# An antibody Fv against an insect ferroxidase

## The starting interface

Our target is a ferroxidase from Neoptera, possibly a single domain of it. All structures and binding outcomes here are computed, and none has been checked by experiment.

Target: MKYRLELLRDQLFVASLSRKLSICTGPLYVPAEGIEPVVFEKICSETLESLFEYFEELIDQSPQLKGADITFSDGVLTVALGSNYGTYVINRQTPNKQIWLSSPISGPKRYDLELKNGGYWVYKHDGVSLHNLLQNEISKIVDNVDFKSCAHSVV

Starting Fv: VH: EVQLQQSGAELVKPGSSVKISCKTSGDSFRFHEFNWVKQSHGKSLEWIGNIHTFLDEIRYNQKFKGKATLTVDKSSSTAYIQLNSLTSEDSAVYYCARIDYNYDENYYSAMGYWGQGTTLTVSS VL: DIVMTQSPASLSASVGDTVTITCRASEFIDDFLTWYQQKQGGSPQLLVYAASNLADAVPSRFSGSGSGTQFSLKINRLQPEDFGTYYCQHGFGGSSAFGGGTKLEIK

Backbone model:
Amino acid sequence: MKYRLELLRDQLFVASLSRKLSICTGPLYVPAEGIEPVVFEKICSETLESLFEYFEELIDQSPQLKGADITFSDGVLTVALGSNYGTYVINRQTPNKQIWLSSPISGPKRYDLELKNGGYWVYKHDGVSLHNLLQNEISKIVDNVDFKSCAHSVV
Amino acid sequence: EVQLQQSGAELVKPGSSVKISCKTSGDSFRFHEFNWVKQSHGKSLEWIGNIHTFLDEIRYNQKFKGKATLTVDKSSSTAYIQLNSLTSEDSAVYYCARIDYNYDENYYSAMGYWGQGTTLTVSS
Amino acid sequence: DIVMTQSPASLSASVGDTVTITCRASEFIDDFLTWYQQKQGGSPQLLVYAASNLADAVPSRFSGSGSGTQFSLKINRLQPEDFGTYYCQHGFGGSSAFGGGTKLEIK
């Protein structure tokens, strides 16, 4: 019920109910119904391509990932980290305007596009971004991980 | 078939501590997310907290901070709850539950596997 | 904290009846709502997830609906095995809360 100081969300004239929200303030969630398909496809494609390139770099540079394999085709990014860690699948879900993640460590997630700050992906259930989830999980496997270097990785 | 087996009933005195175990078996999945739930006699379910066996993430219901301590033994796929400074209000059935990661068309996680419950009785 | 309010707290019904149980969240939770069934003497069991999807082996006479803050569980043609207590829940990953429960009694 609380909100806060989320400054400058021009497209969001939701009756911002000026309620008491403290600290507890995060970005306001806006339903995805207003996202144009072209905008979704562009940001989604940039996100997956950037993640693919970064995971390639991590696999090449990280002895902990010896034997790992990565493929990217038709909007499906598959990162096989071996029998010790399992396989991540990160894929475009155009009908829902979402990115879906299968994490072998923390399970399935459905990310919605938040257009603020040029676009990033958030799991509505817990408010954690796709890139923050990956940062937290992959950093338990590999040293010197920085998913903030990827496209659309706000926060 | 996934199963969660909890340790047996406990009868303890006020002021003591108890540790309840929950062992999961029946699949090859290595990363588990355990939840603990309290049910006092005739009352609703209360979420106590959550612990992940790999991410070392532990979350507590604020009501149970200081009362409950969650731990895991990664090598045996066993989760534990320790309850401290026991009073009669801690008498309840304690459940462990494991998150079922559903990768089907719904892509959703829920407490799909439950232990049989452990009855704790705190009696002077 | 998101508070889950169930109603009614108890309900008497006969085999063959249709009943509806409601759950209200104090804040918007989209469709992140789960229903559990607890039969007397047993552990809770997953019944409905993501507001409307039946868990494995749950009979089709159960249906969940709703989104946002208002949710319902409907049971058609009650069977003897359906009596027990029903709980709604919001909570994933970070924190969780159960509703107060609805005890469904025969007659």

Numbering runs sequentially along each chain. I mark binder residues HC (heavy chain) or LC (light chain), and unmarked residues are the target's.

The heavy chain surrounds the loop carrying Ile105, which HC Phe31, HC His52, HC Phe54 and HC Leu55 all touch. CDR-H2 also reaches a helix at Glu137 and Lys140, while the CDR-H3 tyrosines lie around Pro108. The light chain meets a separate loop, Tyr123 to His125.

## CDR-H2 and the surrounding aromatics

We begin with HC Leu55→Phe. If the binder takes this on, its predicted engagement with the target is severely impaired. The leucine rests against Ile105 and Glu137, whereas the variant yields no reliable pose. Perhaps a ring is too bulky between loop and helix.

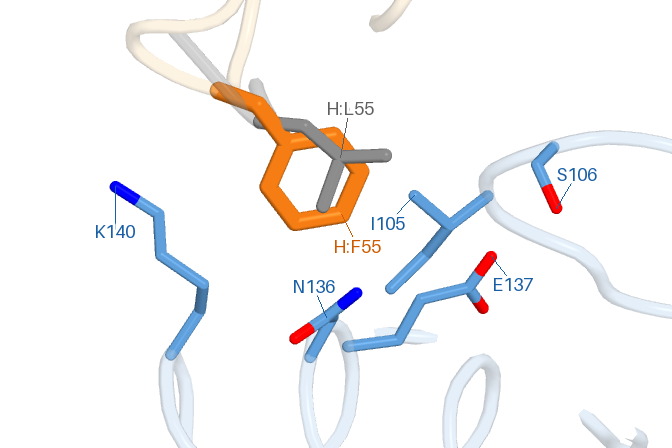
HC Leu55→Phe overlaid on the earlier pose near Ile105 and Glu137, with the old side chain gray, the new one orange and target residues blue. Each close-up shows one of several predicted models, with close polar atoms joined by dashes; the text goes by what most predictions agree on, which may be fewer bonds.

Next comes HC Tyr107→Gly/LC Phe92→Tyr. So, this variant versus the best design so far: they are predicted to bind about the same, and we keep the original. HC Tyr107 covers Trp100, Leu101, Ser102, Pro108 and Arg110, while glycine only grazes the surface. LC Tyr92 leans on Lys124 instead of His125. The pose shifts, which may compensate for the missing ring.

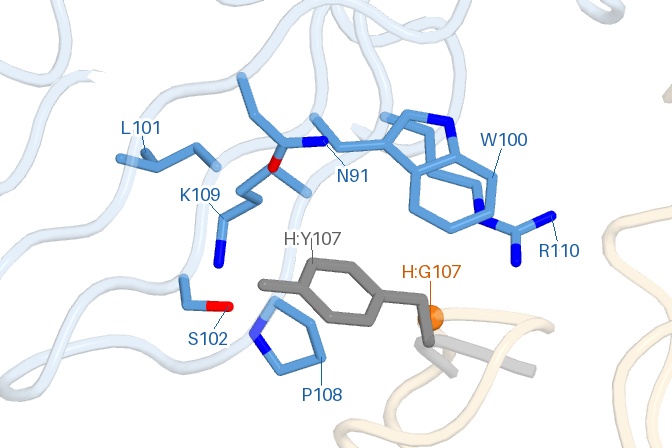
HC Tyr107→Gly beside Trp100, Pro108 and Arg110.

Provided HC Phe54→His is present, the binder's hold is expected to loosen sharply. Phenylalanine nestles among Tyr85, Ile105 and Lys140, but with histidine the model cannot place the binder convincingly. A smaller, more polar ring seems a poor match for this hydrophobic patch.

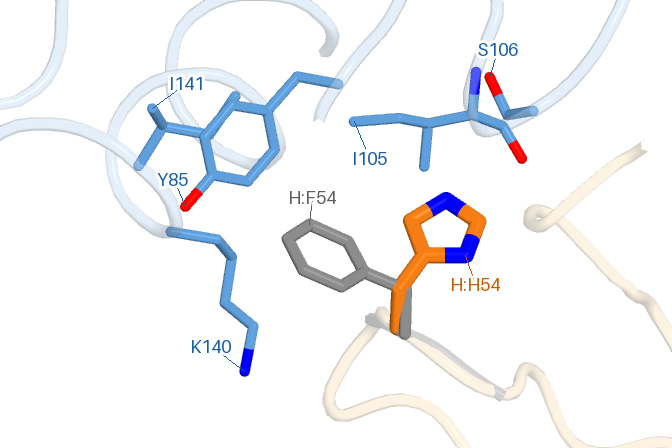
HC Phe54→His overlaid on the earlier pose near Tyr85, Ile105 and Lys140.

With HC Phe54→Asp/LC Phe32→Leu, predicted affinity comes out far behind the best design so far. One substitution puts a charge in that same patch, and the other removes the ring lying along Tyr123, Lys124 and His125. No dependable pose emerges, and we cannot divide the blame.

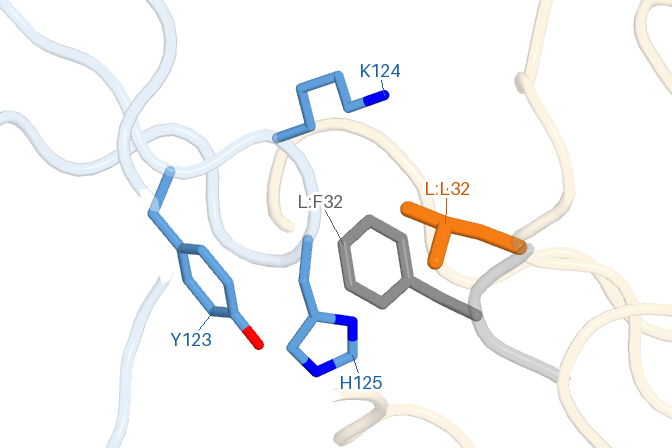
LC Phe32→Leu beside Tyr123, Lys124 and His125.

## CDR-H3 with CDR-H1 and CDR-L3

If the binder takes on HC Tyr103→His, its modelled engagement is impaired. The tyrosine lies against Ser102, Gly107 and Pro108 and hydrogen-bonds to the Ser103 backbone. Histidine, perhaps too short, makes no lasting contact. As the pose shifts, HC Leu55 reaches Lys140, but HC Tyr107 leaves Trp100 and LC Phe32 leaves Tyr123.

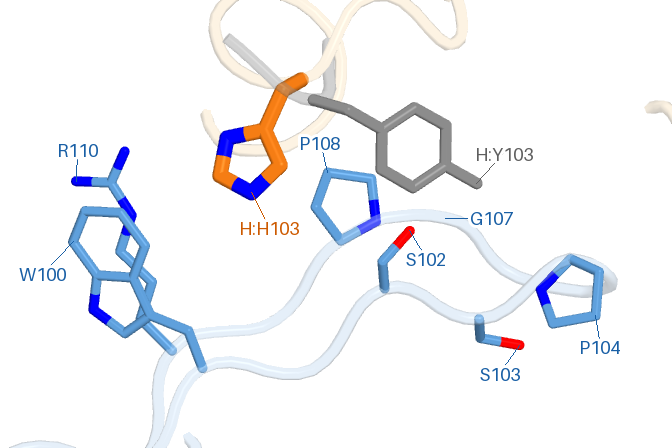
HC Tyr103→His beside Ser102, Ser103 and Pro108.

Now HC Phe29→Leu/HC Tyr107→Phe. This variant is predicted to bind tighter, and it becomes the best design so far. HC Leu29 gives up the contact with Pro104. HC Phe107 keeps the tyrosine's partners, adds Lys109 and hydrogen-bonds through its backbone to Arg110. Shedding the hydroxyl may let the ring settle better, though neither substitution is tested alone.

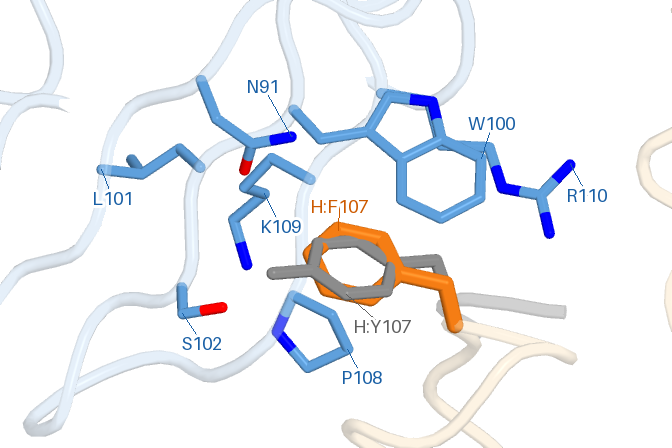
HC Tyr107→Phe beside Trp100, Lys109 and Arg110.

Provided HC Phe31→Ile/HC Tyr101→Arg is present, the predicted hold loosens greatly. HC Ile31 keeps Ile105 but loses Tyr85, and HC Arg101 merely brushes the loop where tyrosine covered Ser106 to Pro108. In the shifted pose, LC Asp30 gains a salt bridge to Arg110, while HC Arg30, HC Leu55 and HC Asp56 lose Asn84, Glu137 and Lys140 respectively. Flat rings probably suit this loop better.

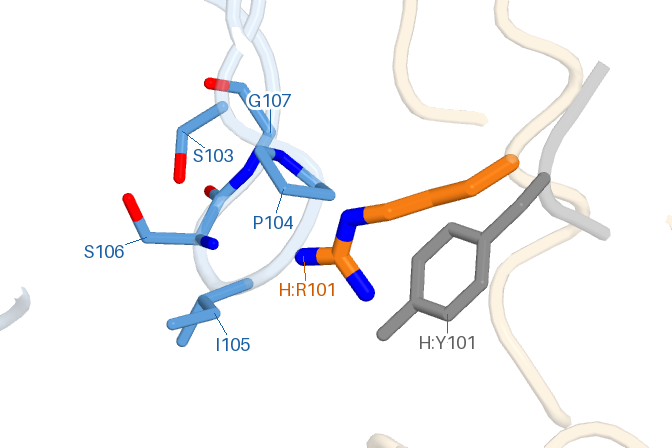
HC Tyr101→Arg near Ser103 to Gly107, with the old binder overlaid on the new pose.

For HC Tyr108→His/LC Phe92→Ser, computed affinity comes out far behind. Either residue at HC 108 only skims Pro108. LC Phe92, by now resting on Lys124, gives way to a serine that hardly reaches Tyr123. The binder moves, gaining some packing but losing contacts with Asn84, Ser102 and Glu137. Either ring may have been steadying the pose.

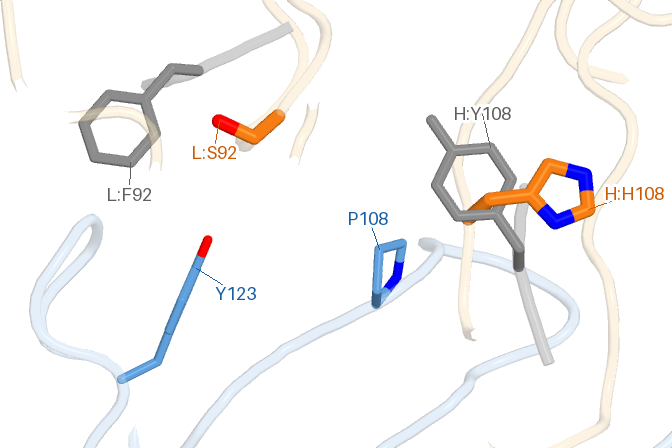
LC Phe92→Ser and HC Tyr108→His near Tyr123 and Pro108, with the old binder overlaid on the new pose.

If the binder takes on LC Phe92→Tyr alone, its engagement will likely be preserved. Both rings lie against Lys124, so the hydroxyl seems harmless. HC Glu57 gains a hydrogen bond to Asn136 without evident benefit, and we keep phenylalanine.

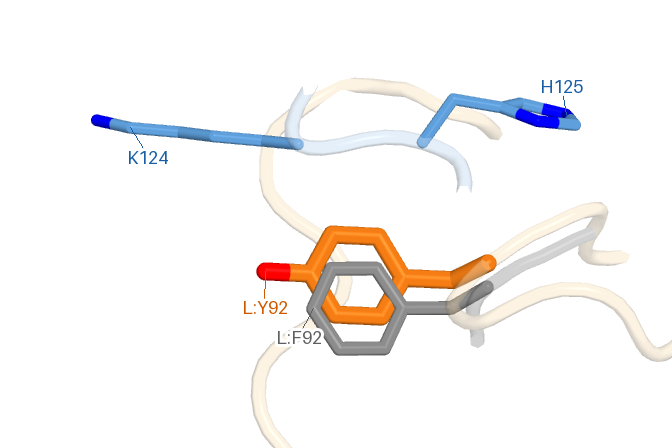
LC Phe92→Tyr beside Lys124 and His125.

## The helix face and the His125 loop

So, HC Phe54→Asn/LC Phe32→Arg versus the best design so far: the variant is predicted to bind far more weakly. Polar side chains replace the rings on Ile105 and along Tyr123 to His125, and no credible pose remains. This fits a need for hydrophobic bulk at HC 54, although LC Arg32 could also clash electrostatically with Lys124.

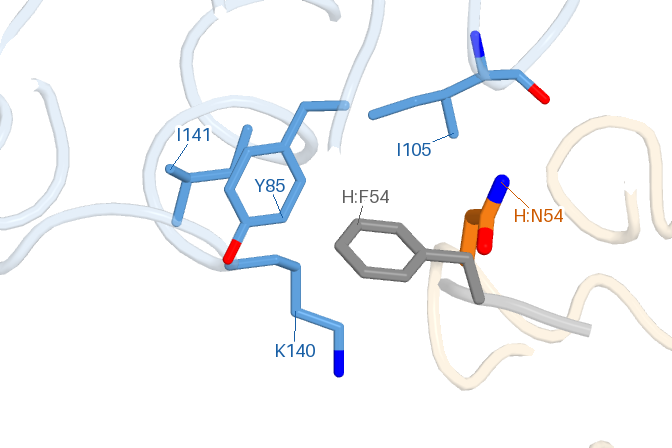
HC Phe54→Asn overlaid on the earlier pose near Tyr85, Ile105 and Lys140.

Provided HC Leu55→Thr is present, the hold is expected to tighten, and we carry this forward. Threonine trades the leucine's contacts with Ile105 and Glu137 for packing against Asn136, to which HC Glu57 now hydrogen-bonds. Taken with the phenylalanine result, this suggests that a small side chain fits best beside the polar helix face.

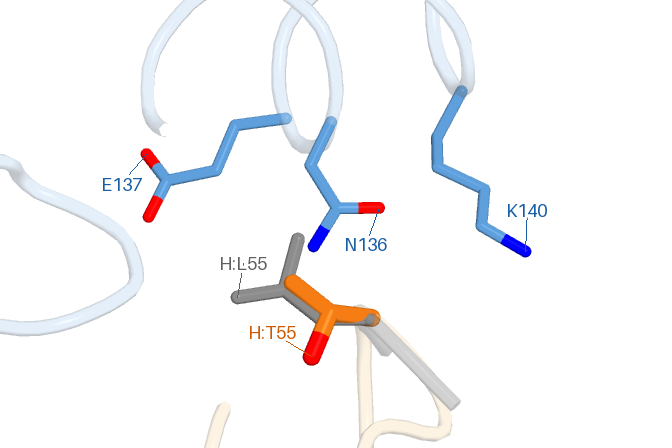
HC Leu55→Thr near Asn136, Glu137 and Lys140, with the old binder overlaid on the new pose.

With HC Asn106→Ser/LC Gly91→Asp, predicted affinity comes out ahead, and we adopt both. HC Ser106 makes a backbone hydrogen bond to Arg110, which asparagine scarcely reached. LC Asp91 keeps glycine's backbone bond to His125 and adds packing there. Elsewhere, HC Arg59 forms a salt bridge with Asp126, while HC Tyr103 lets go of Ser102, Ser103 and Gly107. The gains apparently outweigh that loss, but we cannot credit either substitution separately.

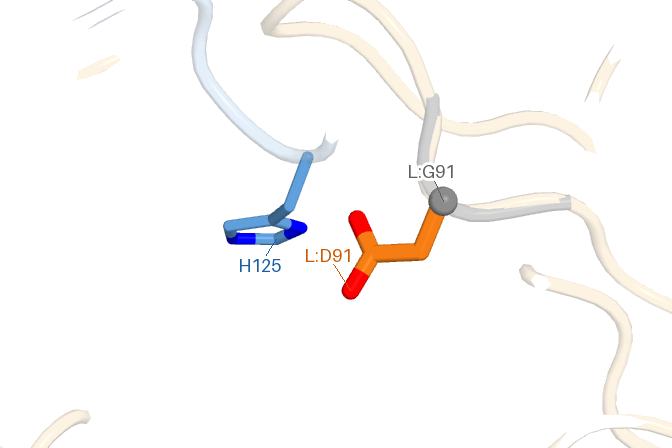
LC Gly91→Asp beside His125, with the old binder overlaid on the new pose.

If the binder takes on HC Asp56→Leu/LC Phe28→Leu, its engagement will likely be preserved, so neither is kept. The HC Asp56 salt bridge to Lys140 disappears, along with a faint touch of LC Phe28 on Lys124 and the HC Arg59 bridge to Asp126. Such bridges may be worth little when water competes for the charges.

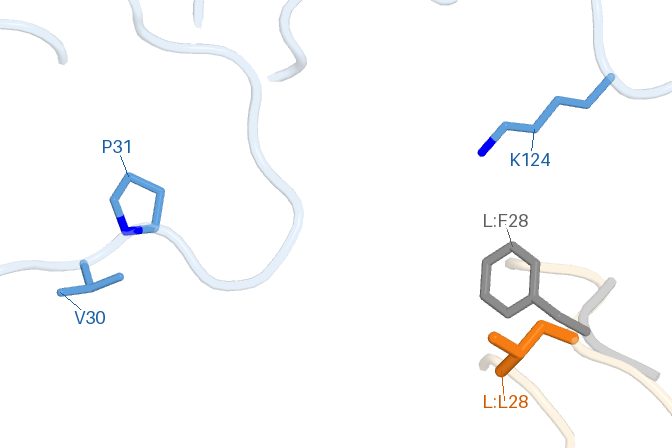
LC Phe28→Leu near Val30, Pro31 and Lys124.

So, HC His52→Asn versus the best design so far: they are predicted to bind alike, and histidine stays. It packs against Ile105 and hydrogen-bonds to its backbone, while asparagine only brushes the loop. New packing of HC Glu57 on Asn136 and HC Tyr103 on Ser102 may make up the difference.

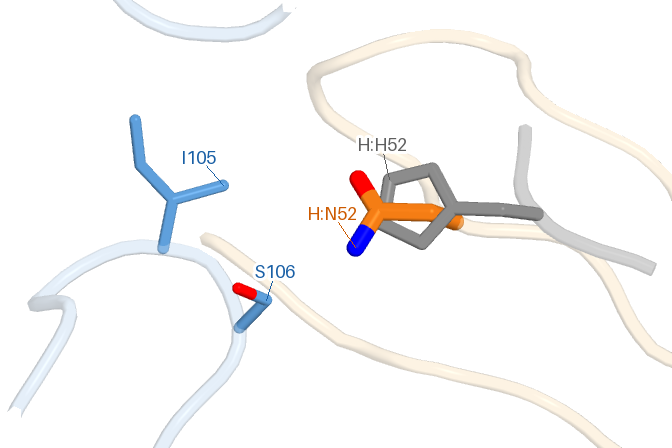
HC His52→Asn beside Ile105 and Ser106.

Provided LC Phe32→Gln/LC Gly93→Asn is present, the modelled hold loosens. LC Asn93 retains glycine's backbone bonds to Lys124 and His125. LC Gln32, however, just grazes Arg110 and His125, and the pose shifts. The lost ring along Tyr123 to His125 is the likelier cause, though it is not isolated.

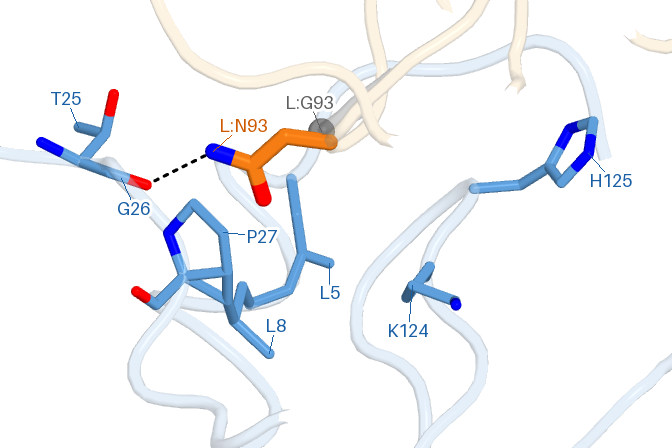
LC Gly93→Asn near Lys124 and His125, with the old binder overlaid on the new pose.

## CDR-H3 at Pro108 and Arg110

For HC Tyr101→Asn/HC Tyr103→Asp, predicted affinity comes out far behind. Both tyrosines rest on Pro108, with HC Tyr101 also covering Ser106 and Gly107, and without them the model finds no trustworthy pose. Aromatic faces stack well on proline, which short polar side chains probably cannot mimic.

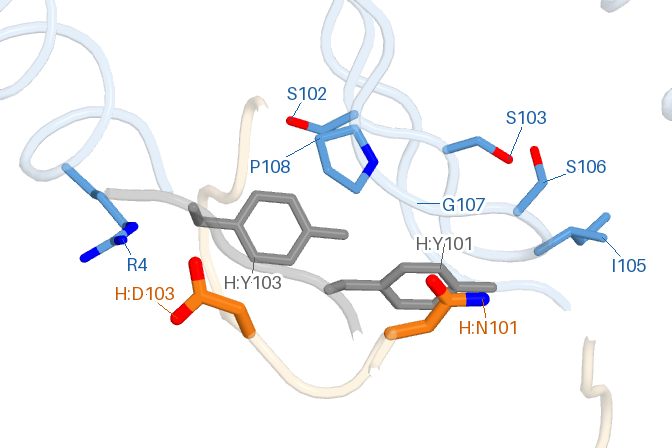
HC Tyr101→Asn and HC Tyr103→Asp overlaid on the earlier pose near Ser106, Gly107 and Pro108.

If the binder takes on HC Ser106→Arg/HC Ser109→Leu, its engagement will likely be impaired. HC Arg106 keeps the backbone bond to Arg110, and HC Leu109 packs against Pro108, which serine hardly met. The contacts do not explain the decline, though repulsion between the arginines is a possibility.

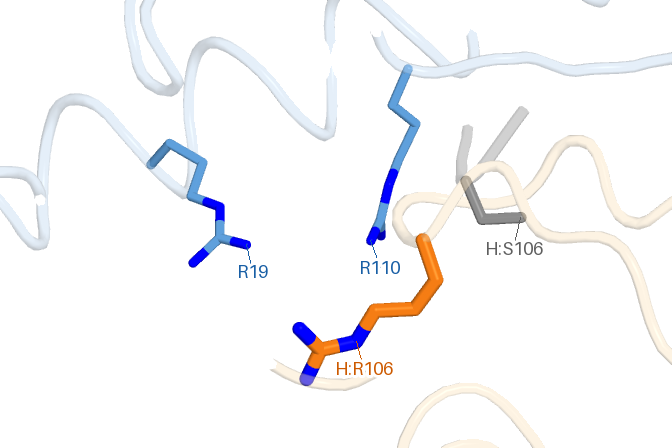
HC Ser106→Arg near Arg19 and Arg110.

## The whole interface

The best design overall carries HC Phe29→Leu/HC Leu55→Thr/HC Asn106→Ser/HC Tyr107→Phe/LC Gly91→Asp. It is predicted to bind far better than the start, with a confidently modelled interface.

Final Fv: VH: EVQLQQSGAELVKPGSSVKISCKTSGDSLRFHEFNWVKQSHGKSLEWIGNIHTFTDEIRYNQKFKGKATLTVDKSSSTAYIQLNSLTSEDSAVYYCARIDYNYDESFYSAMGYWGQGTTLTVSS VL: DIVMTQSPASLSASVGDTVTITCRASEFIDDFLTWYQQKQGGSPQLLVYAASNLADAVPSRFSGSGSGTQFSLKINRLQPEDFGTYYCQHDFGGSSAFGGGTKLEIK

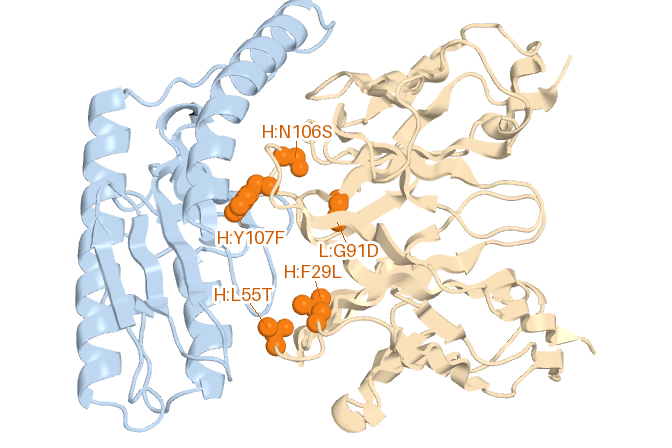
The final complex, with the target pale blue, the binder pale orange and side chains that differ from the start as orange spheres.

What does this target want? The predictions favor aromatic cover around Ile105 and Pro108: phenylalanine at HC 54, tyrosine at HC 103 and, judging from paired substitutions, rings at HC 31 and HC 101. Along Tyr123 to His125, they favor phenylalanine at LC 32 and either phenylalanine or tyrosine at LC 92, with CDR-L3 supplying backbone hydrogen bonds.

They also favor a small threonine at HC 55. HC Phe107, HC Ser106 and LC Asp91 suit the region around Arg110 and His125, though each arrives with another substitution, and the ring at HC 107 can be dispensable. HC His52 and the salt bridges to Lys140 and Asp126 look negotiable.

The predictions argue against a bulky ring at HC 55, against polar replacements for the central aromatics and, more tentatively, against adding positive charge beside Arg110 or Lys124.